# Antibody Fv design against Aeropyrum signal recognition particle 19 kDa protein

This site asks a binder to handle charge and exposed backbone together. On the target, the Aeropyrum signal recognition particle 19 kDa protein, acidic side chains lie among basic residues and small nonpolar patches, spread over loops and helices. Covering such a surface displaces water, so buried polar groups generally need new partners.

Target sequence: MVFLREKEGPSGGSGRRIILWPAYFDSTLPRRLGRRVPRDMGVPSPKPEDVAEAARRAGFEAVVEESSYPRLWWRVRRRIVVLAPEDVSKTDIIKAVATELRKIAAARRKRS

Starting Fv: VH: EVQLVQSGAELKKPGESLKISCKASGYSFTSSTIVWVRQMPGEGLEWMGSIYPRKSAPRYSLSFEGRVTFSVDKSTTTAYLQWSSLKVSDSAIYYCARKDVKDYFKNYFDPWGQGTLVTVSS VL: DIVMTQSPSSLSASVGDRVTITCRASQSYTYLYNWYQQKPGKAPKVLIYAADTLQSGIPSRFSGSGSGSHFTLTISSLQPEDFATYYCQEFNYSTPQTFGQGTKVEIK

Computed backbone of the complex, before any changes:
């Protein structure tokens, strides 16, 4: 697992914490249950670790975090914390992560 | 055409202030980050930091925090690098460069300005 | 911060030689490694991004490879216009950028 570094690297503006849920990318879920990408841009039942790895491939530091307070009875209780600068929107991060996540999923099918 | 055009060479004395400019054109100024890079004579590239024009949000490397100030003027699509009190050790070429934020995969600096030579001598 | 160490710091080579430059990061979690070429009096330009992707307009004799913290730039057959200084860079949205110290490629 990648540890989030403290923000005390370069001075000036600090990064912000962006929360990603695996459901955002889950092609098996309807949007009302948390999917935030089109189904053809998602993967079935993505693991939190793969979402974090996708974020790292997209150029971000990211870690998997266990949520203390699940609000829905959907099955995902772990989330990904991404450290992002002010010049990158959450929507752009979601798109980048979805792209890399599909590559990770495709590589697994070729191994099997 | 995407361009970054920097202000001309400067010859200064220690203790003087200086503000150099980087004029951007050919793209949406607020859709990219401007980075500043120092190159001392005969040496490599040093990332000084960046500024995100939409929020006027600078980030500085530890080596440059408190030593320089980044700013932007969105109406003229110009970024600025300034010193309040120059030292001889500030003699270098200073580049501005663009980092596009739309294509995460292309997170390199392109284009670069032509560089501004700053010479500080007694 | 991440320290990027290039090897060698300089080299002499002849036209037609294969040249390999390596770059090692002390720590990296992003995989976004770029290679730049700089000629005297000119701004740097990007050759390779994302470790192994050739930038548009760059000759195919340039290639990049590597994984984790160890990356290479290869020039398969050195040309007269390739005598320059080469820099690696790790790009990371979450932390400051770091350039390697450079590798000067000179004519033998």
């Amino acid at each position: 697992m990648v540890f989030l570094r403290e923000k005390e690297g370069p001075s000036g503006g600090s990064g912000r914490r962006i929360i990603l849920w695996p459901a955002y990318f889950d092609s098996t879920l309807p949007r009302r249950l948390g999917r935030r990408v089109p189904r053809d841009m998602g993967v079935p039942s993505p693991k939190p670790e793969d979402v974090a790895e996708a974020a790292r491939r997209a150029g971000f530091e990211a870690v998997v975090e266990e949520s203390s307070y699940p609000r829905l009875w959907w099955r995902v209780r772990r989330r990904i914390v991404v450290l992002a600068p002010e010049d990158v929107s959450k929507t752009d991060i979601i798109k980048a992560v979805a792209t890399e996540l599909r590559k990770i999923a495709a590589a697994r099918r070729k191994r099997s | 055409e995407v361009q970054l055009v920097q202000s001309g060479a400067e010859l200064k004395k220690p203790g003087e202030s200086l503000k150099i400019s980087c004029k951007a054109s050919g793209y949406s100024f607020t859709s990219s980050t401007i980075v500043w890079v120092r190159q001392m004579p005969g040496e490599g590239l040093e990332w000084m930091g960046s500024i995100y024009p939409r929020k006027s949000a600078p980030r500085y490397s530890l080596s440059f925090e408190g030593r320089v100030t980044f700013s932007v003027d969105k109406s003229t699509t110009t970024a600025y690098l300034q010193w309040s009190s120059l030292k001889v050790s500030d003699s270098a070429i200073y580049y501005c460069a663009r980092k596009d934020v739309k294509d995460y995969f292309k997170n390199y600096f392109d284009p670069w300005g032509q560089g501004t030579l700053v010479t500080v001598s007694s | 911060d991440i320290v990027m160490t290039q090897s060698p710091s300089s080299l002499s080579a002849s036209v037609g030689d294969r040249v390999t430059i390596t770059c090692r990061a002390s720590q990296s979690y992003t995989y976004l490694y770029n290679w730049y070429q700089q000629k005297p009096g000119k701004a740097p330009k990007v050759l390779i991004y994302a470790a192994d992707t050739l930038q548009s307009g760059i000759p195919s004799r340039f290639s990049g490879s590597g994984s984790g913290s160890h990356f290479t730039l290869t020039i398969s057959s050195l040309q007269p216009e390739d005598f320059a200084t080469y820099y690696c860079q790790e790009f990371n949205y979450s932390t400051p950028q770091t350039f390697g110290q450079g590798t000067k490629v000179e004519i033998k």

Every structure and binding outcome here is a computational estimate, and none has been measured. Numbering is sequential along each chain rather than following an antibody scheme. Binder residues carry the prefix VH or VL, and unprefixed residues belong to the target.

At the start, CDR-L3 lies along G59 to E61, VH residues gather around D87, and CDR-H3 reaches the helix bearing E100. Each round mutates the running best.

## 1. VH Y104F and VL Y29L

Let's talk about VH Y104F with VL Y29L: the pair leaves predicted binding about the same. In CDR-H3, VH Y104 lies against A58, A96, T99 and E100 and hydrogen-bonds to E100. Phenylalanine lacks the hydroxyl and settles against F60, V88, D92 and A96. In CDR-L1, VL Y29 rests on V2, whereas leucine only grazes R56 and F60. VL N92 also loses its hydrogen bond to E61.

New nonpolar contact may offset the lost bonds. The starting design remains the running best.

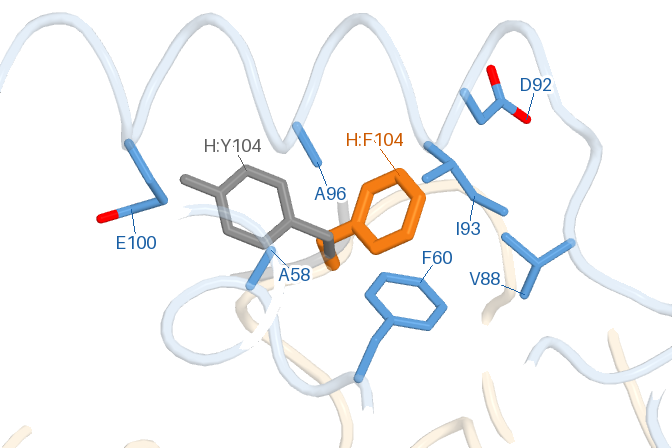
VH Y104F near target A58, F60, V88, A96 and E100, with the old side chain gray, the new one orange and target residues blue. These views use one predicted model apiece and draw its polar contacts as dashes; the text goes by what most predictions agree on, which may be fewer bonds.

## 2. VL Y29F

The binder bearing VL Y29F is predicted to engage the target less tightly than the running best does. Only a hydroxyl is removed from the ring that touches V2, yet the model cannot place the variant reliably. The contacts do not explain this, especially as leucine, also without a hydroxyl, is tolerated in round 1's pair. The tyrosine stays.

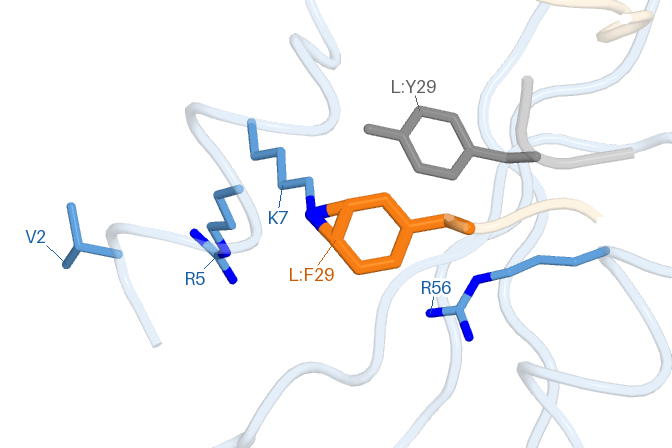
VL Y29F with target V2, R5, K7 and R56.

## 3. VL Y93T and VL S94P

For VL Y93T with VL S94P, the model expects binding to fall. In CDR-L3, VL Y93 makes a backbone-to-backbone hydrogen bond with G59 and contacts G59, F60, P85 and V88. VL S94 nestles against E61 and L83, hydrogen-bonding to their backbone.

The variant has no dependable bound structure. Threonine probably covers less of the nonpolar patch, while proline has neither a hydroxyl nor a backbone NH to donate. Either could be responsible, and neither is kept.

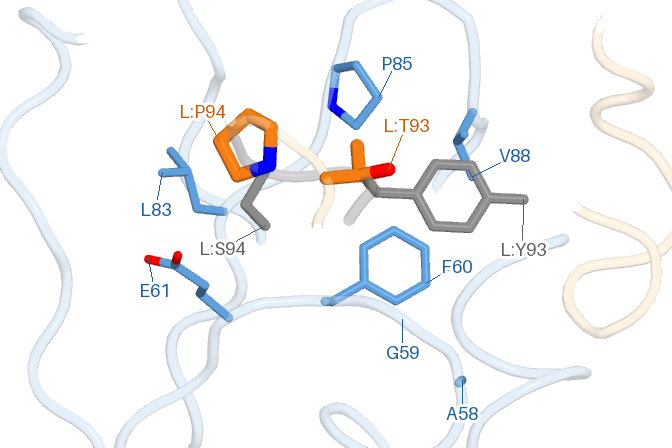
VL Y93T and VL S94P laid onto the earlier design's pose, near target G59, F60, E61, L83, P85 and V88.

## 4. VH P58N and VL Y29V

Should VH P58N and VL Y29V be made, recognition of the target is predicted to deteriorate. VH P58 in CDR-H2 has no steady target contact, and VL Y29 touches V2. With both replaced, the binder's placement becomes uncertain. Losing proline might loosen CDR-H2, and valine has less reach than tyrosine, but the effects cannot be separated. Both are dropped.

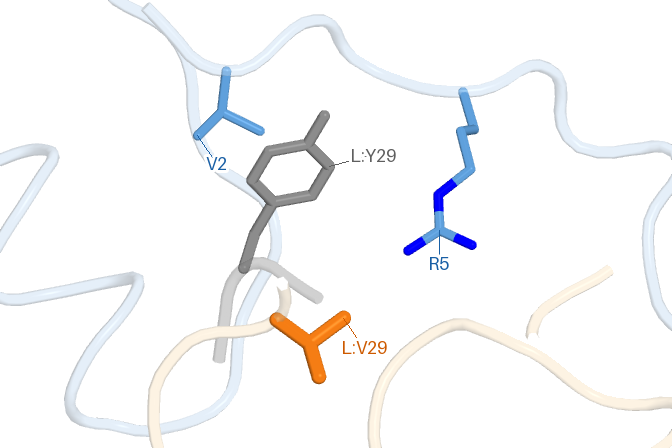
VL Y29V laid onto the earlier design's pose, beside target V2 and R5.

## 5. VL T95R

The variant VL T95R gives a large predicted affinity gain. Threonine at this CDR-L3 position sits against R5, while arginine lies alongside E61 and forms a salt bridge with it. VL N92 trades its hydrogen bond to E61 for one to the G59 backbone. VL T30 loses contact with G59, and VL Y31 no longer rests against E53.

The long, positive side chain appears to give E61 a better partner, perhaps freeing the asparagine to bond with the backbone. This becomes the running best.

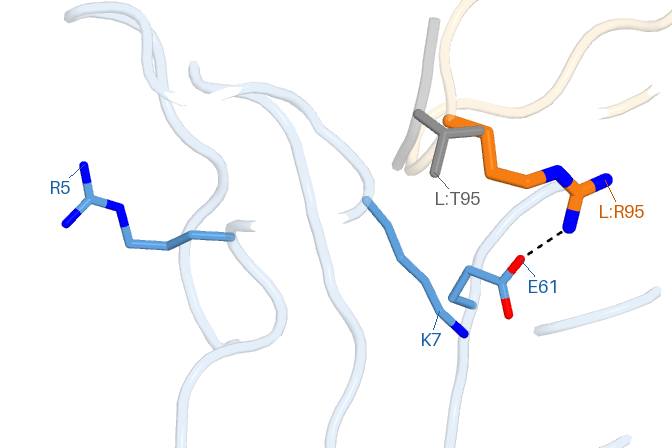
VL T95R with target R5, K7 and E61.

## 6. VL N92S

Per the model, VL N92S probably impairs recognition of the target severely. Asparagine in CDR-L3 hydrogen-bonds to the G59 backbone, which the shorter serine hardly reaches. VL Y31 also loses its hydrogen bond to E53. A new hydrogen bond from VH E65 to S11 and renewed contact between VL T30 and G59 do not compensate. The amide's reach seems to matter, and asparagine is retained.

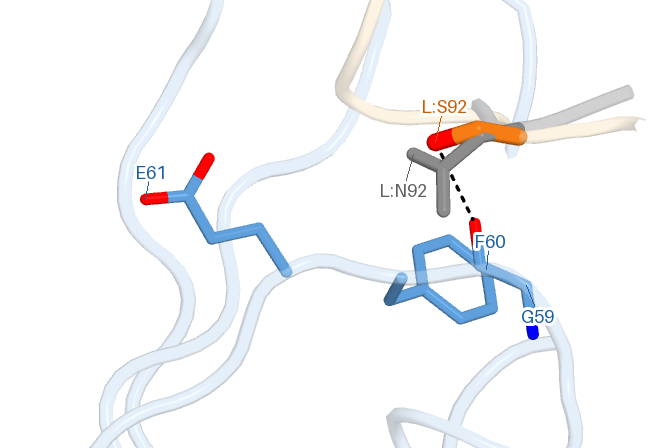
VL N92S with target G59, F60 and E61.

## 7. VH Y104I and VL N92F

Let's talk about VH Y104I with VL N92F, which hurts predicted binding. Isoleucine gives up the tyrosine's hydrogen bond to E100 and moves toward F60, V88, D92, I93 and A96. Phenylalanine cannot replace the asparagine's bond to G59 and only brushes G59 and E61. Meanwhile, VH F105 gains contact with A58 and A96, and VL L32 with A58.

The added nonpolar contact is not enough. The result fits a role for the VL N92 amide, though neither mutation is isolated. The running best is unchanged.

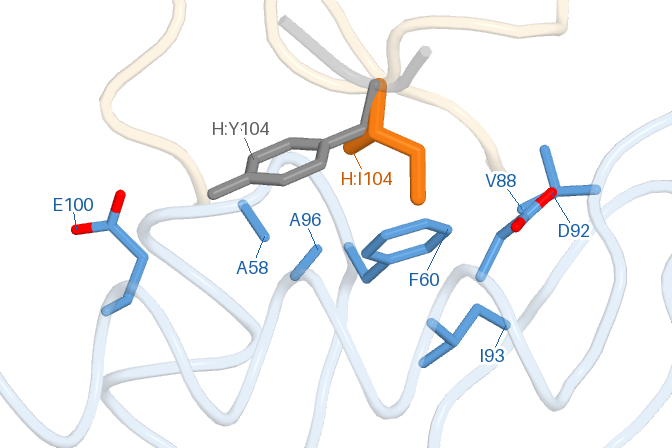
VH Y104I with target A58, F60, V88, D92, I93, A96 and E100.

## 8. VH Y52F and VL S94G

The binder bearing VH Y52F and VL S94G is expected to engage the target far less tightly than the running best does. VH Y52 in CDR-H2 lies against E86 and D87, and VL S94 bonds to the backbone of E61 and L83. No reliable complex emerges for the variant. Both mutations remove a hydroxyl from a polar setting, and glycine may also loosen CDR-L3. Neither is carried forward.

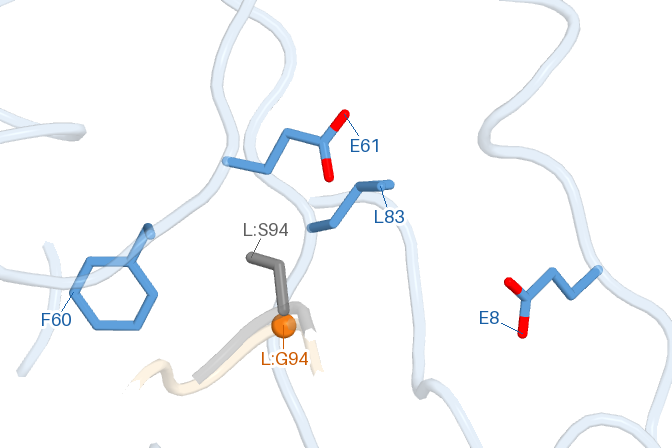
VL S94G with target E8, F60, E61 and L83.

## 9. VL L32R

For VL L32R, the model expects binding to fall sharply. Leucine in CDR-L1 rests against G59. Arginine instead touches A58, hydrogen-bonds to the R57 backbone and forms a salt bridge with E100. VH K102 gains a salt bridge with D92, and VL T30 meets G59.

However, VL N92 loses its hydrogen bond to G59, as in rounds 6 and 7. That loss, together with the cost of stripping water from charged groups, may outweigh the new bridges. Leucine stays.

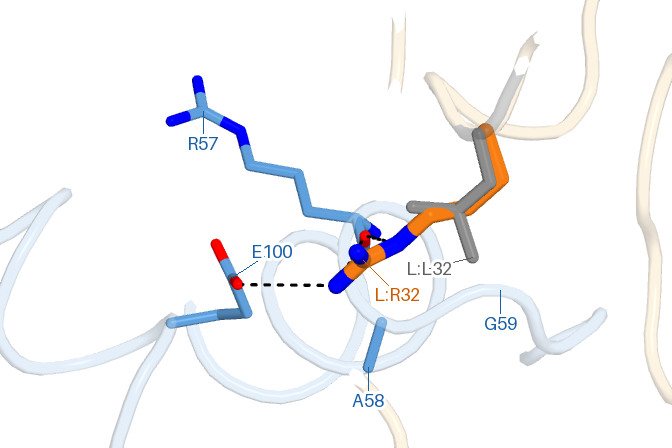
VL L32R with target R57, A58, G59 and E100.

## 10. VH S32A and VH K99R

Should VH S32A and VH K99R be made, recognition of the target is predicted to improve. VH position 32, in CDR-H1, makes no steady target contact as either residue. At VH position 99, in CDR-H3, lysine and arginine both form a salt bridge with D87.

Arginine's flat guanidinium group may fit the carboxylate better, or alanine may steady its loop, but the unchanged contacts cannot settle this. Both enter the running best.

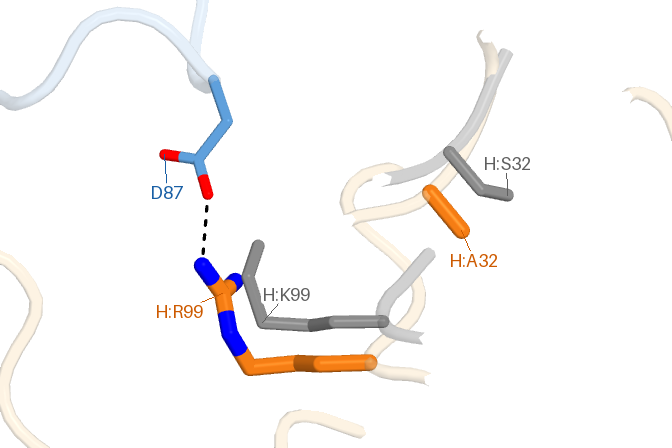
VH K99R and VH S32A with target D87.

## 11. VH R59H and VH R99Y

The variant with VH R59H and VH R99Y shows a large predicted affinity loss. VH R59 in CDR-H2 lies against P85, and VH R99 pairs with D87. The model finds no convincing placement once they are replaced. Tyrosine cannot form the salt bridge, and histidine is shorter and mostly neutral, so less positive charge beside the acidic loop is a plausible cause. Both arginines remain.

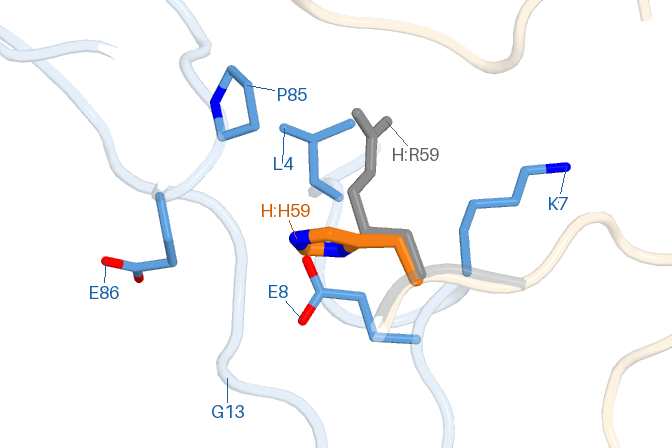
VH R59H laid onto the earlier design's pose, near target K7, E8, P85 and E86.

## 12. VH A57R and VL S94Y

Per the model, VH A57R with VL S94Y probably impairs recognition of the target to a large degree. VH A57 in CDR-H2 touches E86, while VL S94 fits against E61 and L83. The variant's binding position is unresolved, even though arginine would complement E86 in charge. Either bulky replacement may crowd a space suited to a small residue. The pair is discarded.

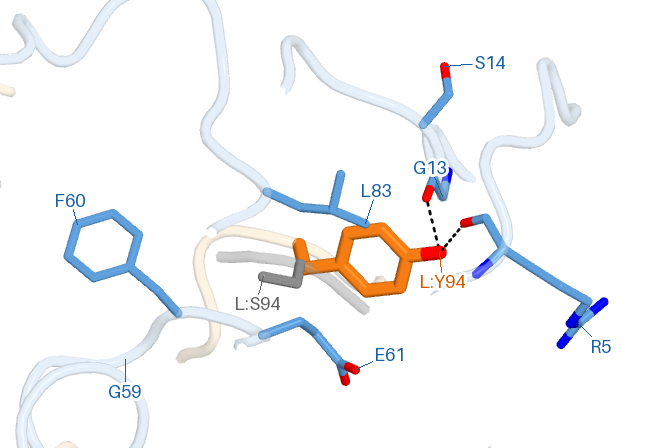
VL S94Y with target G59, F60, E61 and L83.

## 13. VH F105L and VL T30S

Let's talk about VH F105L with VL T30S, which helps predicted binding. In CDR-H3, VH F105 has no steady target contact, and leucine just brushes E100. In CDR-L1, VL T30 grazes R56, R57 and G59, and serine grazes only R56.

The binder shifts, so that VL Y29 hydrogen-bonds to E61 and VL N92 settles against G59 and F60. The smaller side chains may let their neighbors seat better, although neither can be credited alone. Both join the running best.

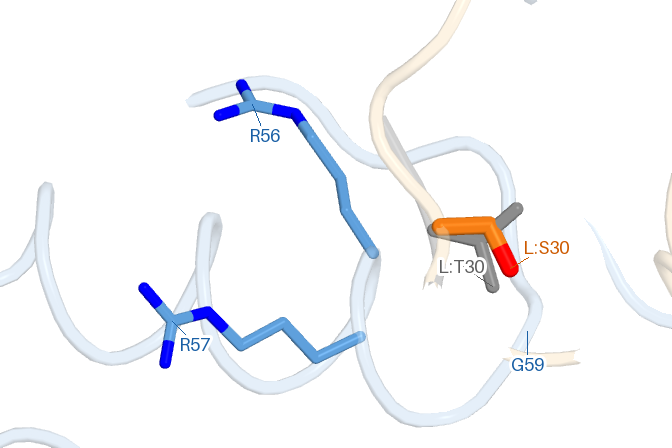
VL T30S with target R56, R57 and G59.

## 14. VH Y104P and VL Y31N

The binder bearing VH Y104P and VL Y31N is predicted to engage the target much less tightly than the running best does. Proline loses the tyrosine's hydrogen bond to E100 and contacts V88, D92 and A96, while VH L105 moves against A58, A96 and T99. In CDR-L1, asparagine exchanges the tyrosine's contact with R57 for a backbone-to-backbone hydrogen bond with it. VL Y29 loses R56 and its bond to E61, and VH K55 no longer lies against E86.

Round 1 suggests that the E100 bond can be spared, so altered loop shape or the loss of aromatic bulk seems a likelier cause. Neither mutation is kept.

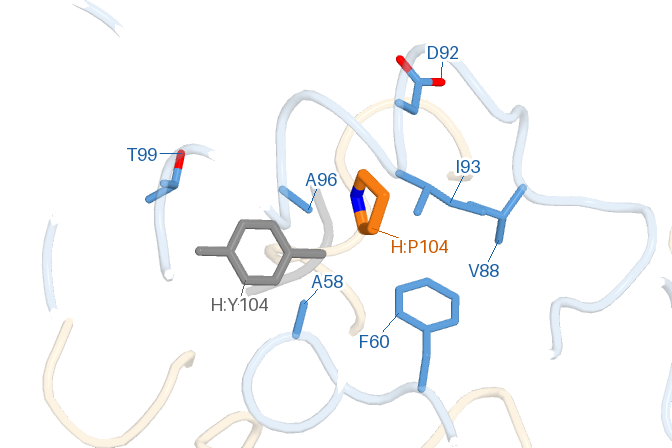
VH Y104P with target A58, V88, D92, A96 and T99.

## 15. VL Y33F and VL Q97S

For VL Y33F with VL Q97S, the model expects binding to hold about level. Neither position, in CDR-L1 and CDR-L3 respectively, steadily contacts the target before or after. The binder nevertheless shifts. VL S30 meets R57 and bonds to its backbone, and VL Y31 bonds to E100. VL Y29 loses its bond to E61, and VL L32 and VL N92 rest less closely on G59. These changes apparently cancel, and the running best stands.

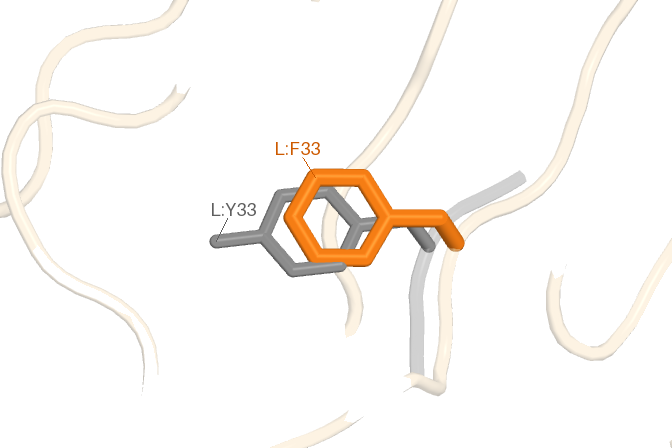
VL Y33F, with no target residue close enough to be drawn.

## The resulting design

The best design overall comes from round 13 and carries VH S32A, VH K99R, VH F105L, VL T30S and VL T95R. It is predicted to bind far better than the starting Fv, with a confidently modelled interface.

Final Fv: VH: EVQLVQSGAELKKPGESLKISCKASGYSFTSATIVWVRQMPGEGLEWMGSIYPRKSAPRYSLSFEGRVTFSVDKSTTTAYLQWSSLKVSDSAIYYCARRDVKDYLKNYFDPWGQGTLVTVSS VL: DIVMTQSPSSLSASVGDRVTITCRASQSYSYLYNWYQQKPGKAPKVLIYAADTLQSGIPSRFSGSGSGSHFTLTISSLQPEDFATYYCQEFNYSRPQTFGQGTKVEIK

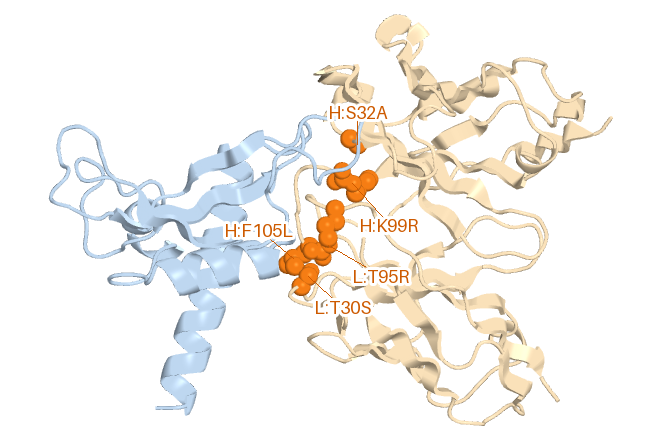
The final complex, with the target pale blue, the binder pale orange and side chains that differ from the start as orange spheres.

## What this target wants

The predictions favor a close fit between CDR-L3 and G59 to E61. That means an amide at VL 92 for the G59 backbone, an aromatic at VL 93 over F60, P85 and V88, and a small hydroxyl side chain at VL 94. Arginine at VL 95, paired with E61, gives the clearest single gain. The preferences at VL 93 and VL 94 are less certain because they come from paired mutations.

Around E86 and D87, the favored design supplies positive charge through VH K55 and VH R99, supported by VH T33, VH Y52 and VH R59. It keeps an aromatic at VH 104 against the E100 helix, tyrosine at VL 29 and leucine at VL 32. The smaller VH L105 and VL S30 are favored together.

The predictions argue against shortening VL N92, replacing VL S94, or removing positive charge near D87. They also discourage arginine at VL 32, where a new salt bridge comes at the expense of the hydrogen bond to the G59 backbone.